The target is DUF6950 domain-containing protein from Limimaricola cinnabarinus, possibly a single domain of it.

Target sequence: MAGRLQRGTHDCLTAACATSLALWGRDPLAGGPPRYRTFTAAQRIIRAAGGILAWSRQTFEGAGMRLTDTPGPGDLALIETSRAKGGATYALCIGTGEYAAKATDGLAIVQGEIIGAWAWE
Starting binder, a 66-residue minibinder: MDAFEYLLEVAKNMGKKYKGKKPSEKDLKKFRYAFKKLRKSSKKGIGEPTKEEKELVADMNKIFKE

Predicted complex (target, then binder):
Amino acid sequence: MAGRLQRGTHDCLTAACATSLALWGRDPLAGGPPRYRTFTAAQRIIRAAGGILAWSRQTFEGAGMRLTDTPGPGDLALIETSRAKGGATYALCIGTGEYAAKATDGLAIVQGEIIGAWAWE
Amino acid sequence: MDAFEYLLEVAKNMGKKYKGKKPSEKDLKKFRYAFKKLRKSSKKGIGEPTKEEKELVADMNKIFKE
Repeated sequence: MAGRLQRGTHDCLTAACATSLALWGRDPLAGGPPRYRTFTAAQRIIRAAGGILAWSRQTFEGAGMRLTDTPGPGDLALIETSRAKGGATYALCIGTGEYAAKATDGLAIVQGEIIGAWAWE
Repeated sequence: MDAFEYLLEVAKNMGKKYKGKKPSEKDLKKFRYAFKKLRKSSKKGIGEPTKEEKELVADMNKIFKE
């Protein structure tokens, strides 16, 4: 299952979506499921959707975003990390091939394969 | 305030300026530049941006608050 949920993925998801909402005035999580209290509950919901990409597509496209192969600045991305097969993080695209994600102490540069990316138009 | 919170503040002000419409390419480039500057600070493991980075954010917020 490509793009499995990792611990900390919720923080990077909510941070990226909050930035998208702030920038564009529309919430990528508008149609998303309720907040989870446990990592296990989040994993169950992701698995039921068919994996993290499937869940992301249902959620972001359900909110009105468009899937794109070429995200630009301000667009939402799900990036496969180079260190963990099947690991993923949500990030905000800041330029061609450049993605920023919430880290414990601020922001981190994320490099890796695009699992999916979404834009509002 | 950590680097992400500064980024979110810039995004909020840009969103208010454009009222949900697509920002100009010029302003998107400014957003990208501020974002890259703030990331360098946060990658050092310190949560506080430098004085130069704080001034950049303040300048961007002035531009977008109009």

Everything said here about structure and binding is the output of computation, a structure prediction model's view of the complex, and none of it has been tested in an assay.

The first variant carries three mutations in the binder, A11F/P23N/G45Y. With them in place, predicted binding falls. A11 sits on the binder's first helix, P23 in the loop after it, and G45 in the loop that follows the second helix. The starting design has no pose the model trusts, and neither does this variant, so there are no contacts to compare at any of the three positions. The contacts can't explain the drop, and the three changes can't be separated. The starting design remains the working design.

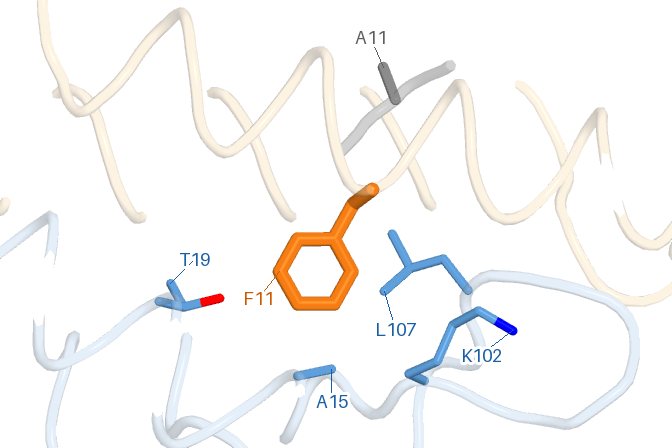
Close-up of A11F with target residues A15, T19, K102 and L107, the old side chain in gray, the new one in orange and the target in blue, with the old binder laid onto the new pose. These views use one predicted model apiece and draw its polar contacts as dashes; the text counts only contacts that most of the models share.

The next variant makes one mutation, L7M, on the binder's first helix. Here's my read on L7M: probably a large gain in affinity, as the model sees it. The complex now settles into a placement the model trusts, which the start lacks. Oddly, M7 itself holds no lasting contact with the target in this pose, so direct contact doesn't account for the gain. Methionine is more flexible than leucine, which may let the helix settle more easily, but that is a guess. L7M is carried forward, and the working design now has an interface to reason about.

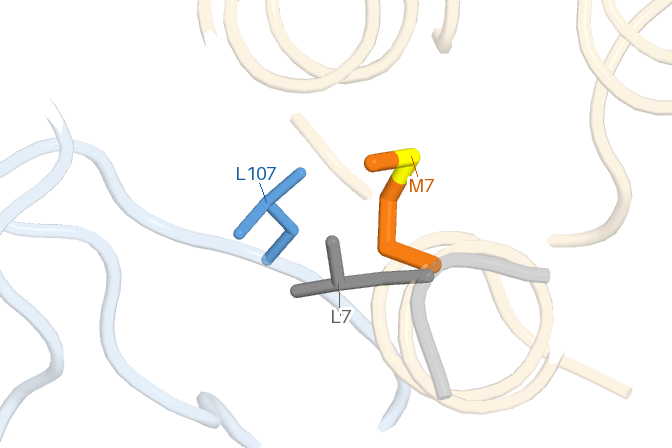
Close-up of L7M with target residue L107.

A3F changes a small residue near the start of the binder's first helix into a large aromatic one. A3F is likely a setback, and a large one by prediction. In the working design, the binder's A3 rests against L107 of the target. With phenylalanine there, the model no longer finds a placement it trusts. The likely reason is size: the alanine already sits close to the target, and a much bulkier ring probably doesn't fit in the same space. The working design keeps A3.

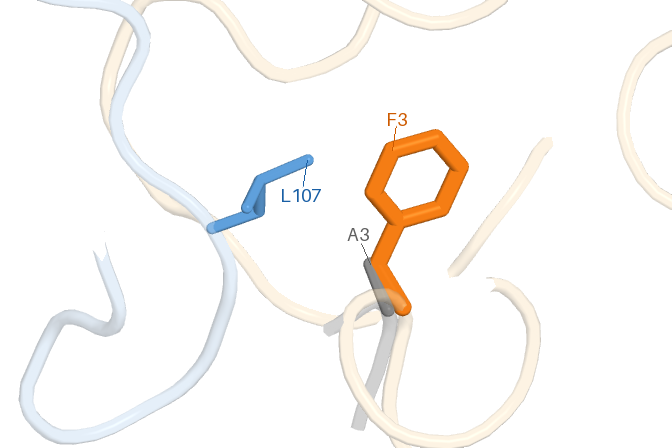
Close-up of A3F with target residue L107.

D2Y swaps an acidic residue for an aromatic one at the binder's N-terminal end. For this target, D2Y is predicted to be unfavorable. Before the change, the binder's D2 does a lot of work: it forms a salt bridge with the target's K102, its side chain hydrogen-bonds to the backbone of G106, and it touches D105 and G106. Y2 keeps no lasting contact with the target. Tyrosine has no negative charge to offer K102, which is probably what costs it. D2 stays.

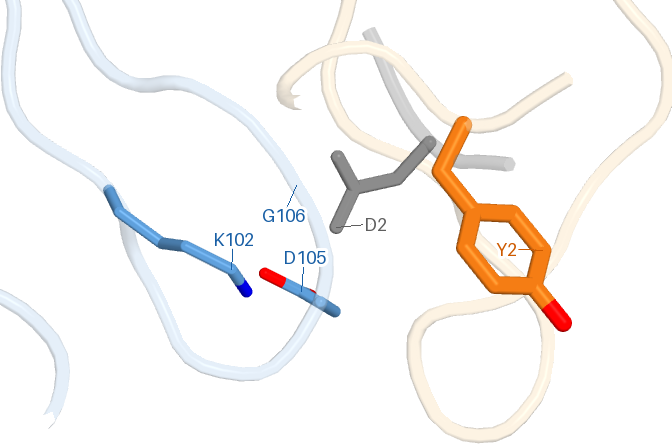
Close-up of D2Y with target residues K102, D105 and G106.

The next variant combines K22Y/F31L/I46K, with K22 and I46 in loops and F31 on the binder's second helix. My call from the prediction: much worse. At position 22 little changes, since lysine and tyrosine both lie against the target's W24. At 31, the phenylalanine's contacts with L23 and L92 vanish when leucine takes over, and I46's faint touch on D105 goes too. Elsewhere, F4 picks up G106 but loses A101, D2 loses D105, and K36 loses E98. The smaller, non-aromatic side chain at 31 may leave a gap, though three mutations arrive together and none can be blamed alone. The working design is unchanged.

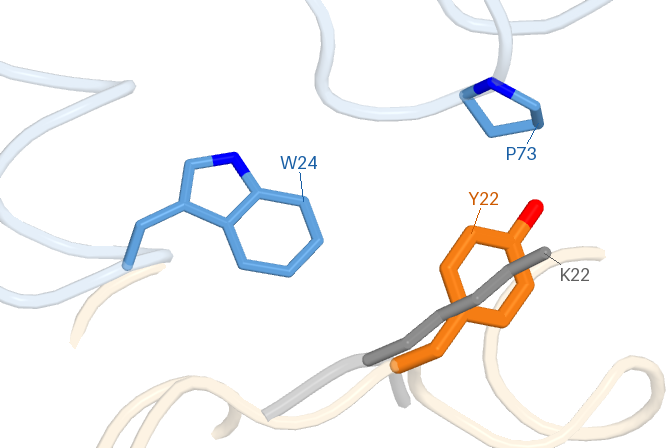
Close-up of K22Y with target residues W24 and P73.

R39M sits on the binder's second helix. What happens to predicted binding with R39M is that it goes down. That is not obvious from the position itself: R39 lies against the target's L107 and I109, and M39 keeps both while adding A100. The losses are elsewhere, where the binder's F4 lets go of A101, L28 of P73 and K36 of E98. Perhaps the new side chain shifts the helix slightly, but the local contacts don't explain the result. R39 stays for now.

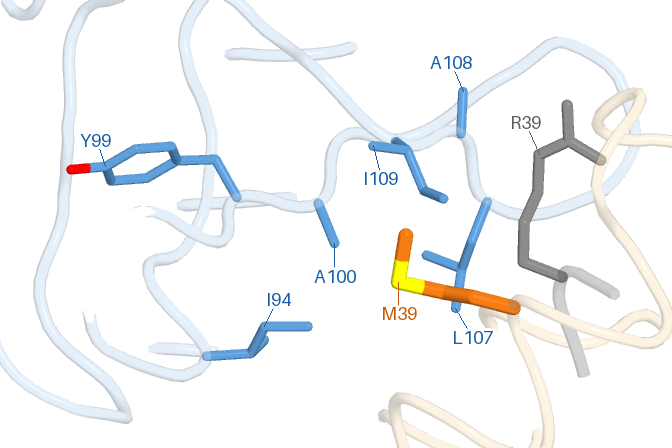
Close-up of R39M with target residues I94, Y99, A100, L107, A108 and I109.

F4H/A11S/G45L touches the first helix twice and the loop after the second helix once. With these mutations in place, binding is predicted to fall sharply. In the working design, the binder's F4 spreads across A15, A101, K102 and L107 of the target, A11 rests on L23, and G45 lightly grazes D105, G106 and L107. In the variant, the model loses its trusted placement altogether. Histidine is smaller and more polar than phenylalanine, a poor match for a largely greasy patch, but the changes come as a set and can't be ranked. All three are dropped.

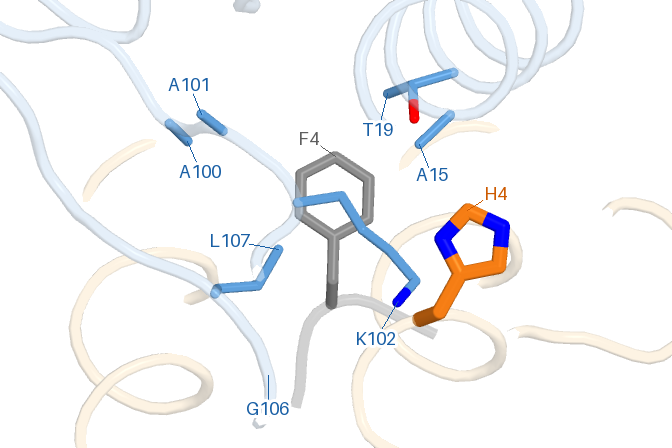
Close-up of F4H with target residues A15, T19, A100, A101, K102, G106 and L107.

F31V/F35E/G45S alters two aromatic residues on the binder's second helix and the same loop glycine. Here's my read on this trio: probably a large loss in affinity, going by the model. F31 contacts the target's L23 and L92, while F35 reaches L92, I94, A100 and L107. Once the three mutations are in, there is no dependable pose left. An acidic side chain at 35 would face a hydrophobic surface, which is likely costly, though the variant doesn't isolate it from the other two. The working design keeps both phenylalanines and the glycine.

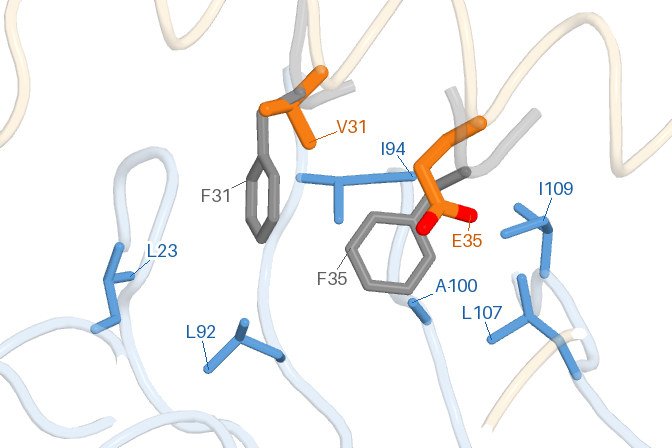
Close-up of F31V and F35E with target residues L23, L92, I94, A100, L107 and I109.

E5D/A11G is a pair on the binder's first helix. It is likely a setback, with a large predicted drop. E5 has no lasting contact with the target to begin with, whereas A11 sits against L23. The variant loses its reliable placement. Glycine removes the side chain that meets L23 and also tends to loosen helices, so it is a plausible culprit, but E5D changes alongside it. Neither mutation is kept.

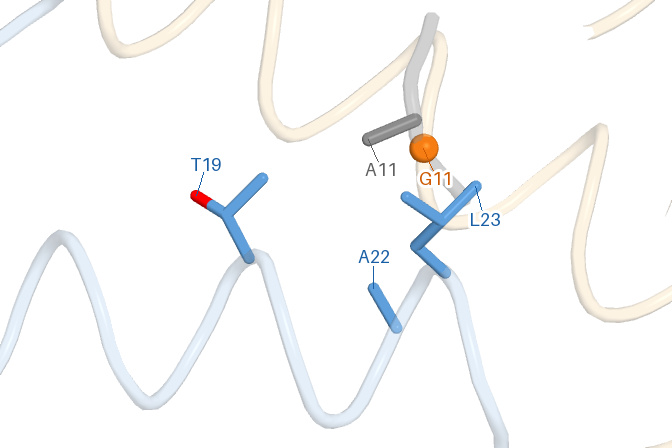
Close-up of A11G with target residues T19, A22 and L23.

G15K places a long, charged side chain near the end of the binder's first helix. For this target, G15K is predicted to be strongly unfavorable. The glycine only brushes the target's A22 and L23, and with lysine there, the model can't place the binder with confidence. This is a single mutation, so the result belongs to it. Lysine is probably too big, and its charge ill suited, so close to two hydrophobic residues. G15 stays.

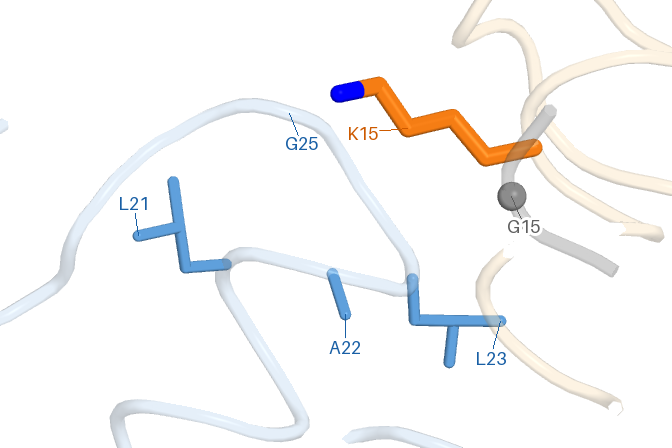
Close-up of G15K with target residues L21, A22, L23 and G25.

K36L lies on the binder's second helix. My call from the prediction: better. K36 makes a salt bridge with the target's E98, and leucine gives that up. In exchange, L36 rests against I94 and I109. The exchange suggests that burying a greasy side chain against greasy neighbors is worth more here than one ion pair. L36 joins the working design.

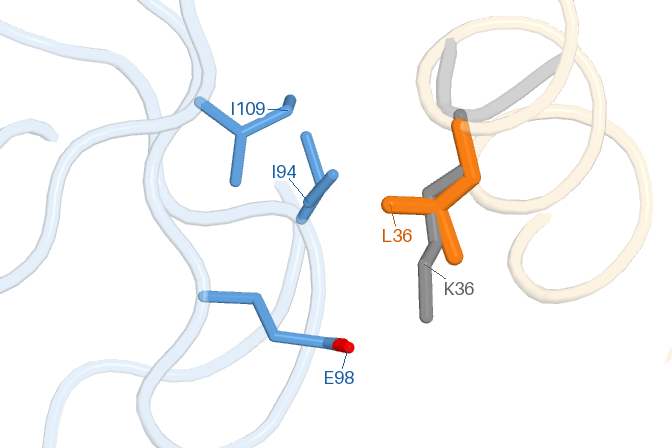
Close-up of K36L with target residues I94, E98 and I109.

K22R/R39A/I46G changes two loop residues and one on the second helix. What happens to predicted binding with these three is that it goes up. The contacts hardly move: R22 lies on the target's W24 as K22 does, A39 still meets L107, A108 and I109 as R39 does, and G46 keeps a faint touch on D105 but not on G106. The contacts therefore don't explain the gain. It may help that alanine meets those hydrophobic residues without a charge to accommodate, but the credit can't be divided. All three mutations are carried forward.

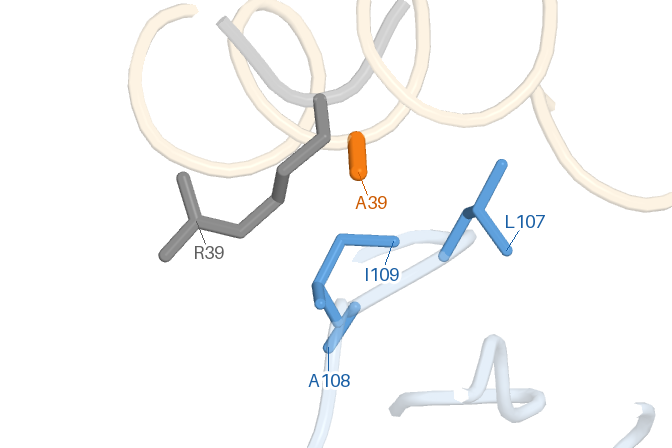
Close-up of R39A with target residues L107, A108 and I109.

M14L/M60L pairs a first-helix residue with one on the binder's third helix. With both in place, predicted binding rises. L14 contacts the target's L23, just as M14 does, and position 60 has no lasting contact with the target either way. Around them, the binder's A11 and F31 now also reach L23, while L8 loses T19. Leucine is stiffer than methionine, which may firm up the packing around L23, though the two changes aren't separated. Both enter the working design.

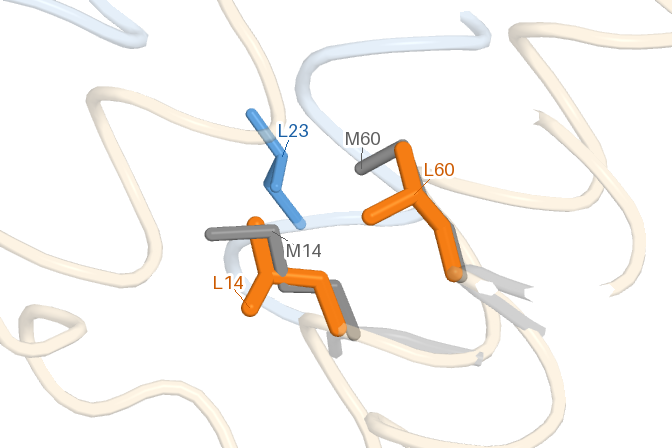
Close-up of M14L and M60L with target residue L23.

K12N/L36I changes one residue on each of the binder's first two helices. Here's my read on the pair: probably no real difference in affinity, by prediction. N12 stays against the target's A22 as K12 does, and I36 keeps L36's contacts with I94 and I109. Isoleucine and leucine are similar in size and greasiness, so the level result at 36 makes sense. With nothing gained, the working design stays as it is.

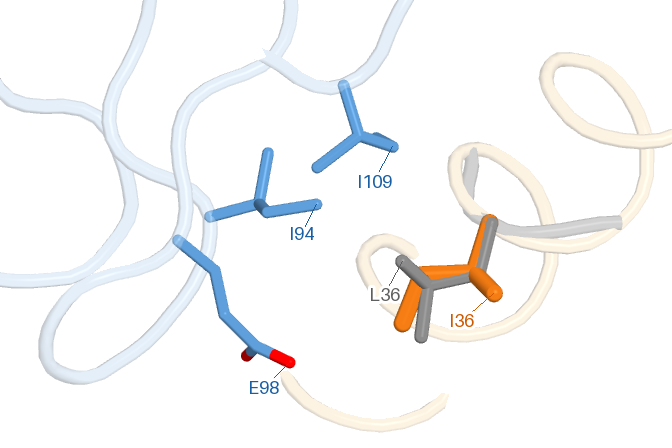
Close-up of L36I with target residues I94, E98 and I109.

F4I/F31W/A39M makes three hydrophobic swaps, one on the first helix and two on the second. The combination is likely a setback, with a large predicted loss. I4 keeps the target's K102 and L107 but loses A15. W31 trades L23 for I94 while holding L92, and M39 keeps all of A39's contacts. The binder's L8 gains T19 and R22 gains a salt bridge with D75, yet D2 loses its salt bridge with K102, and A3 and M7 both come off L107. The altered sizes probably disturb how the first helix sits, but no single mutation can be singled out. None is kept.

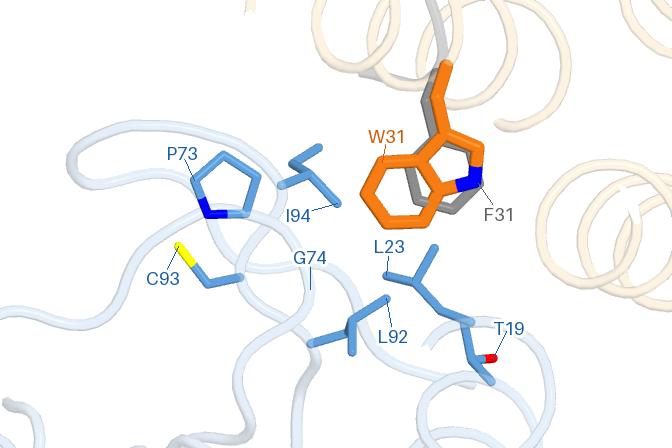
Close-up of F31W with target residues T19, L23, P73, G74, L92, C93 and I94.

A39S is a small change on the binder's second helix. For this target, A39S is predicted to have no real effect. S39 still touches L107 and I109 but not A108. The binder's L8 gains T19, while A11 and F31 lose L23. Serine is nearly as small as alanine, so it probably fits the same space without trouble. A39 remains.

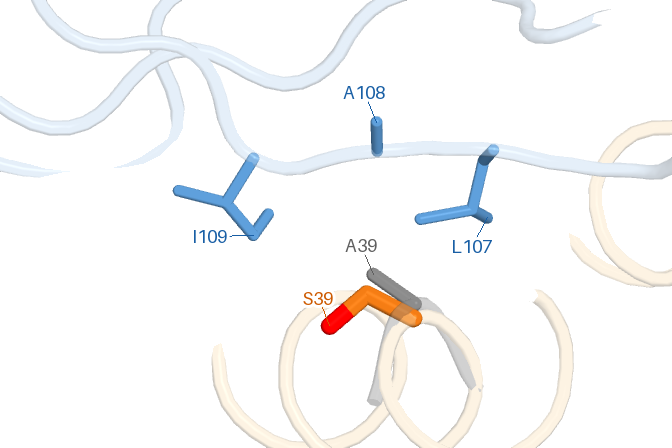
Close-up of A39S with target residues L107, A108 and I109.

R22K puts lysine back in the loop between the binder's first two helices. My call from the prediction: no difference. Both side chains lie on the target's W24, and both are long and positively charged, so they appear interchangeable here. The working design keeps R22.

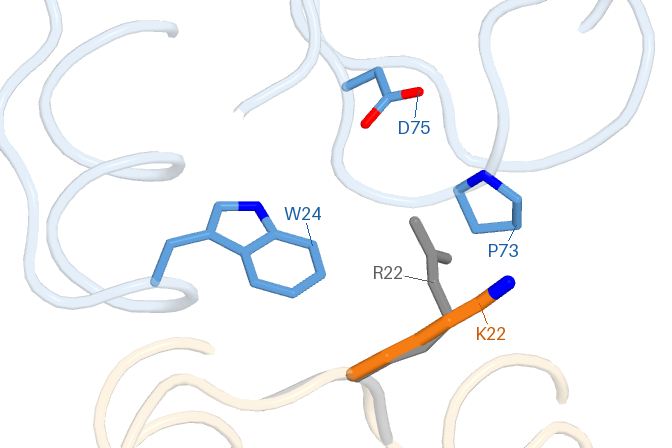
Close-up of R22K with target residues W24, P73 and D75.

The best design overall is therefore the one that took on M14L/M60L, which also carries L7M, K36L, K22R, R39A and I46G. It is predicted to bind far better than the start.

Final binder: MDAFEYMLEVAKNLGKKYKGKRPSEKDLKKFRYAFLKLAKSSKKGGGEPTKEEKELVADLNKIFKE

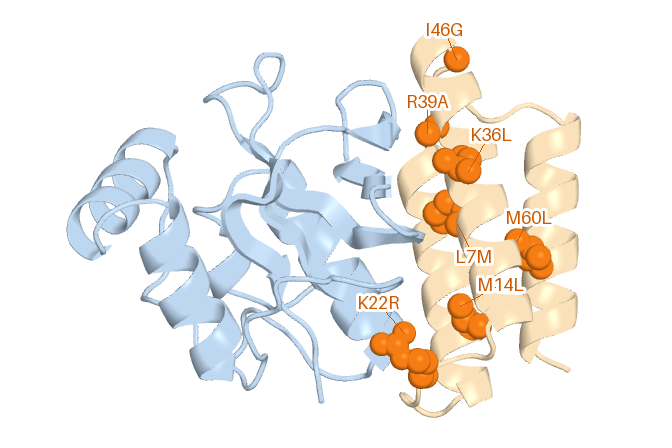
The whole final complex, with the target in pale blue, the binder in pale orange and the side chains that differ from the start shown as orange spheres.

What the predictions favor for this target is a mostly hydrophobic face built from the binder's first two helices, with charge kept to the edges. L107 of the target is the hub, met by the binder's A3, F4, M7, F35 and A39. Position 3 should stay small, since phenylalanine there is predicted to be very costly. Position 15 should stay glycine rather than lysine. Position 2 wants an acid that can pair with the target's K102.

Along the second helix, F31 and F35 cover L23, L92, I94, A100 and L107, and aromatic side chains look right at both. Every replacement tried at 31 (leucine, valine, tryptophan) comes in a losing combination, as does glutamate at 35, so that advice is reasonable but not isolated. The same caution applies to keeping phenylalanine at 4 and alanine at 11. Position 36 favors leucine or isoleucine against I94 and I109. Position 39 does well with alanine or serine, while methionine there is predicted to hurt on its own in the earlier, arginine-bearing design. Position 22 needs a long, positively charged side chain no more specific than arginine or lysine to lie on W24.

The things to avoid are bulk where the helices run close to the target, and charge or strong polarity set against its hydrophobic center. A new contact is no guarantee either: M39 gains one and is still predicted to bind less well.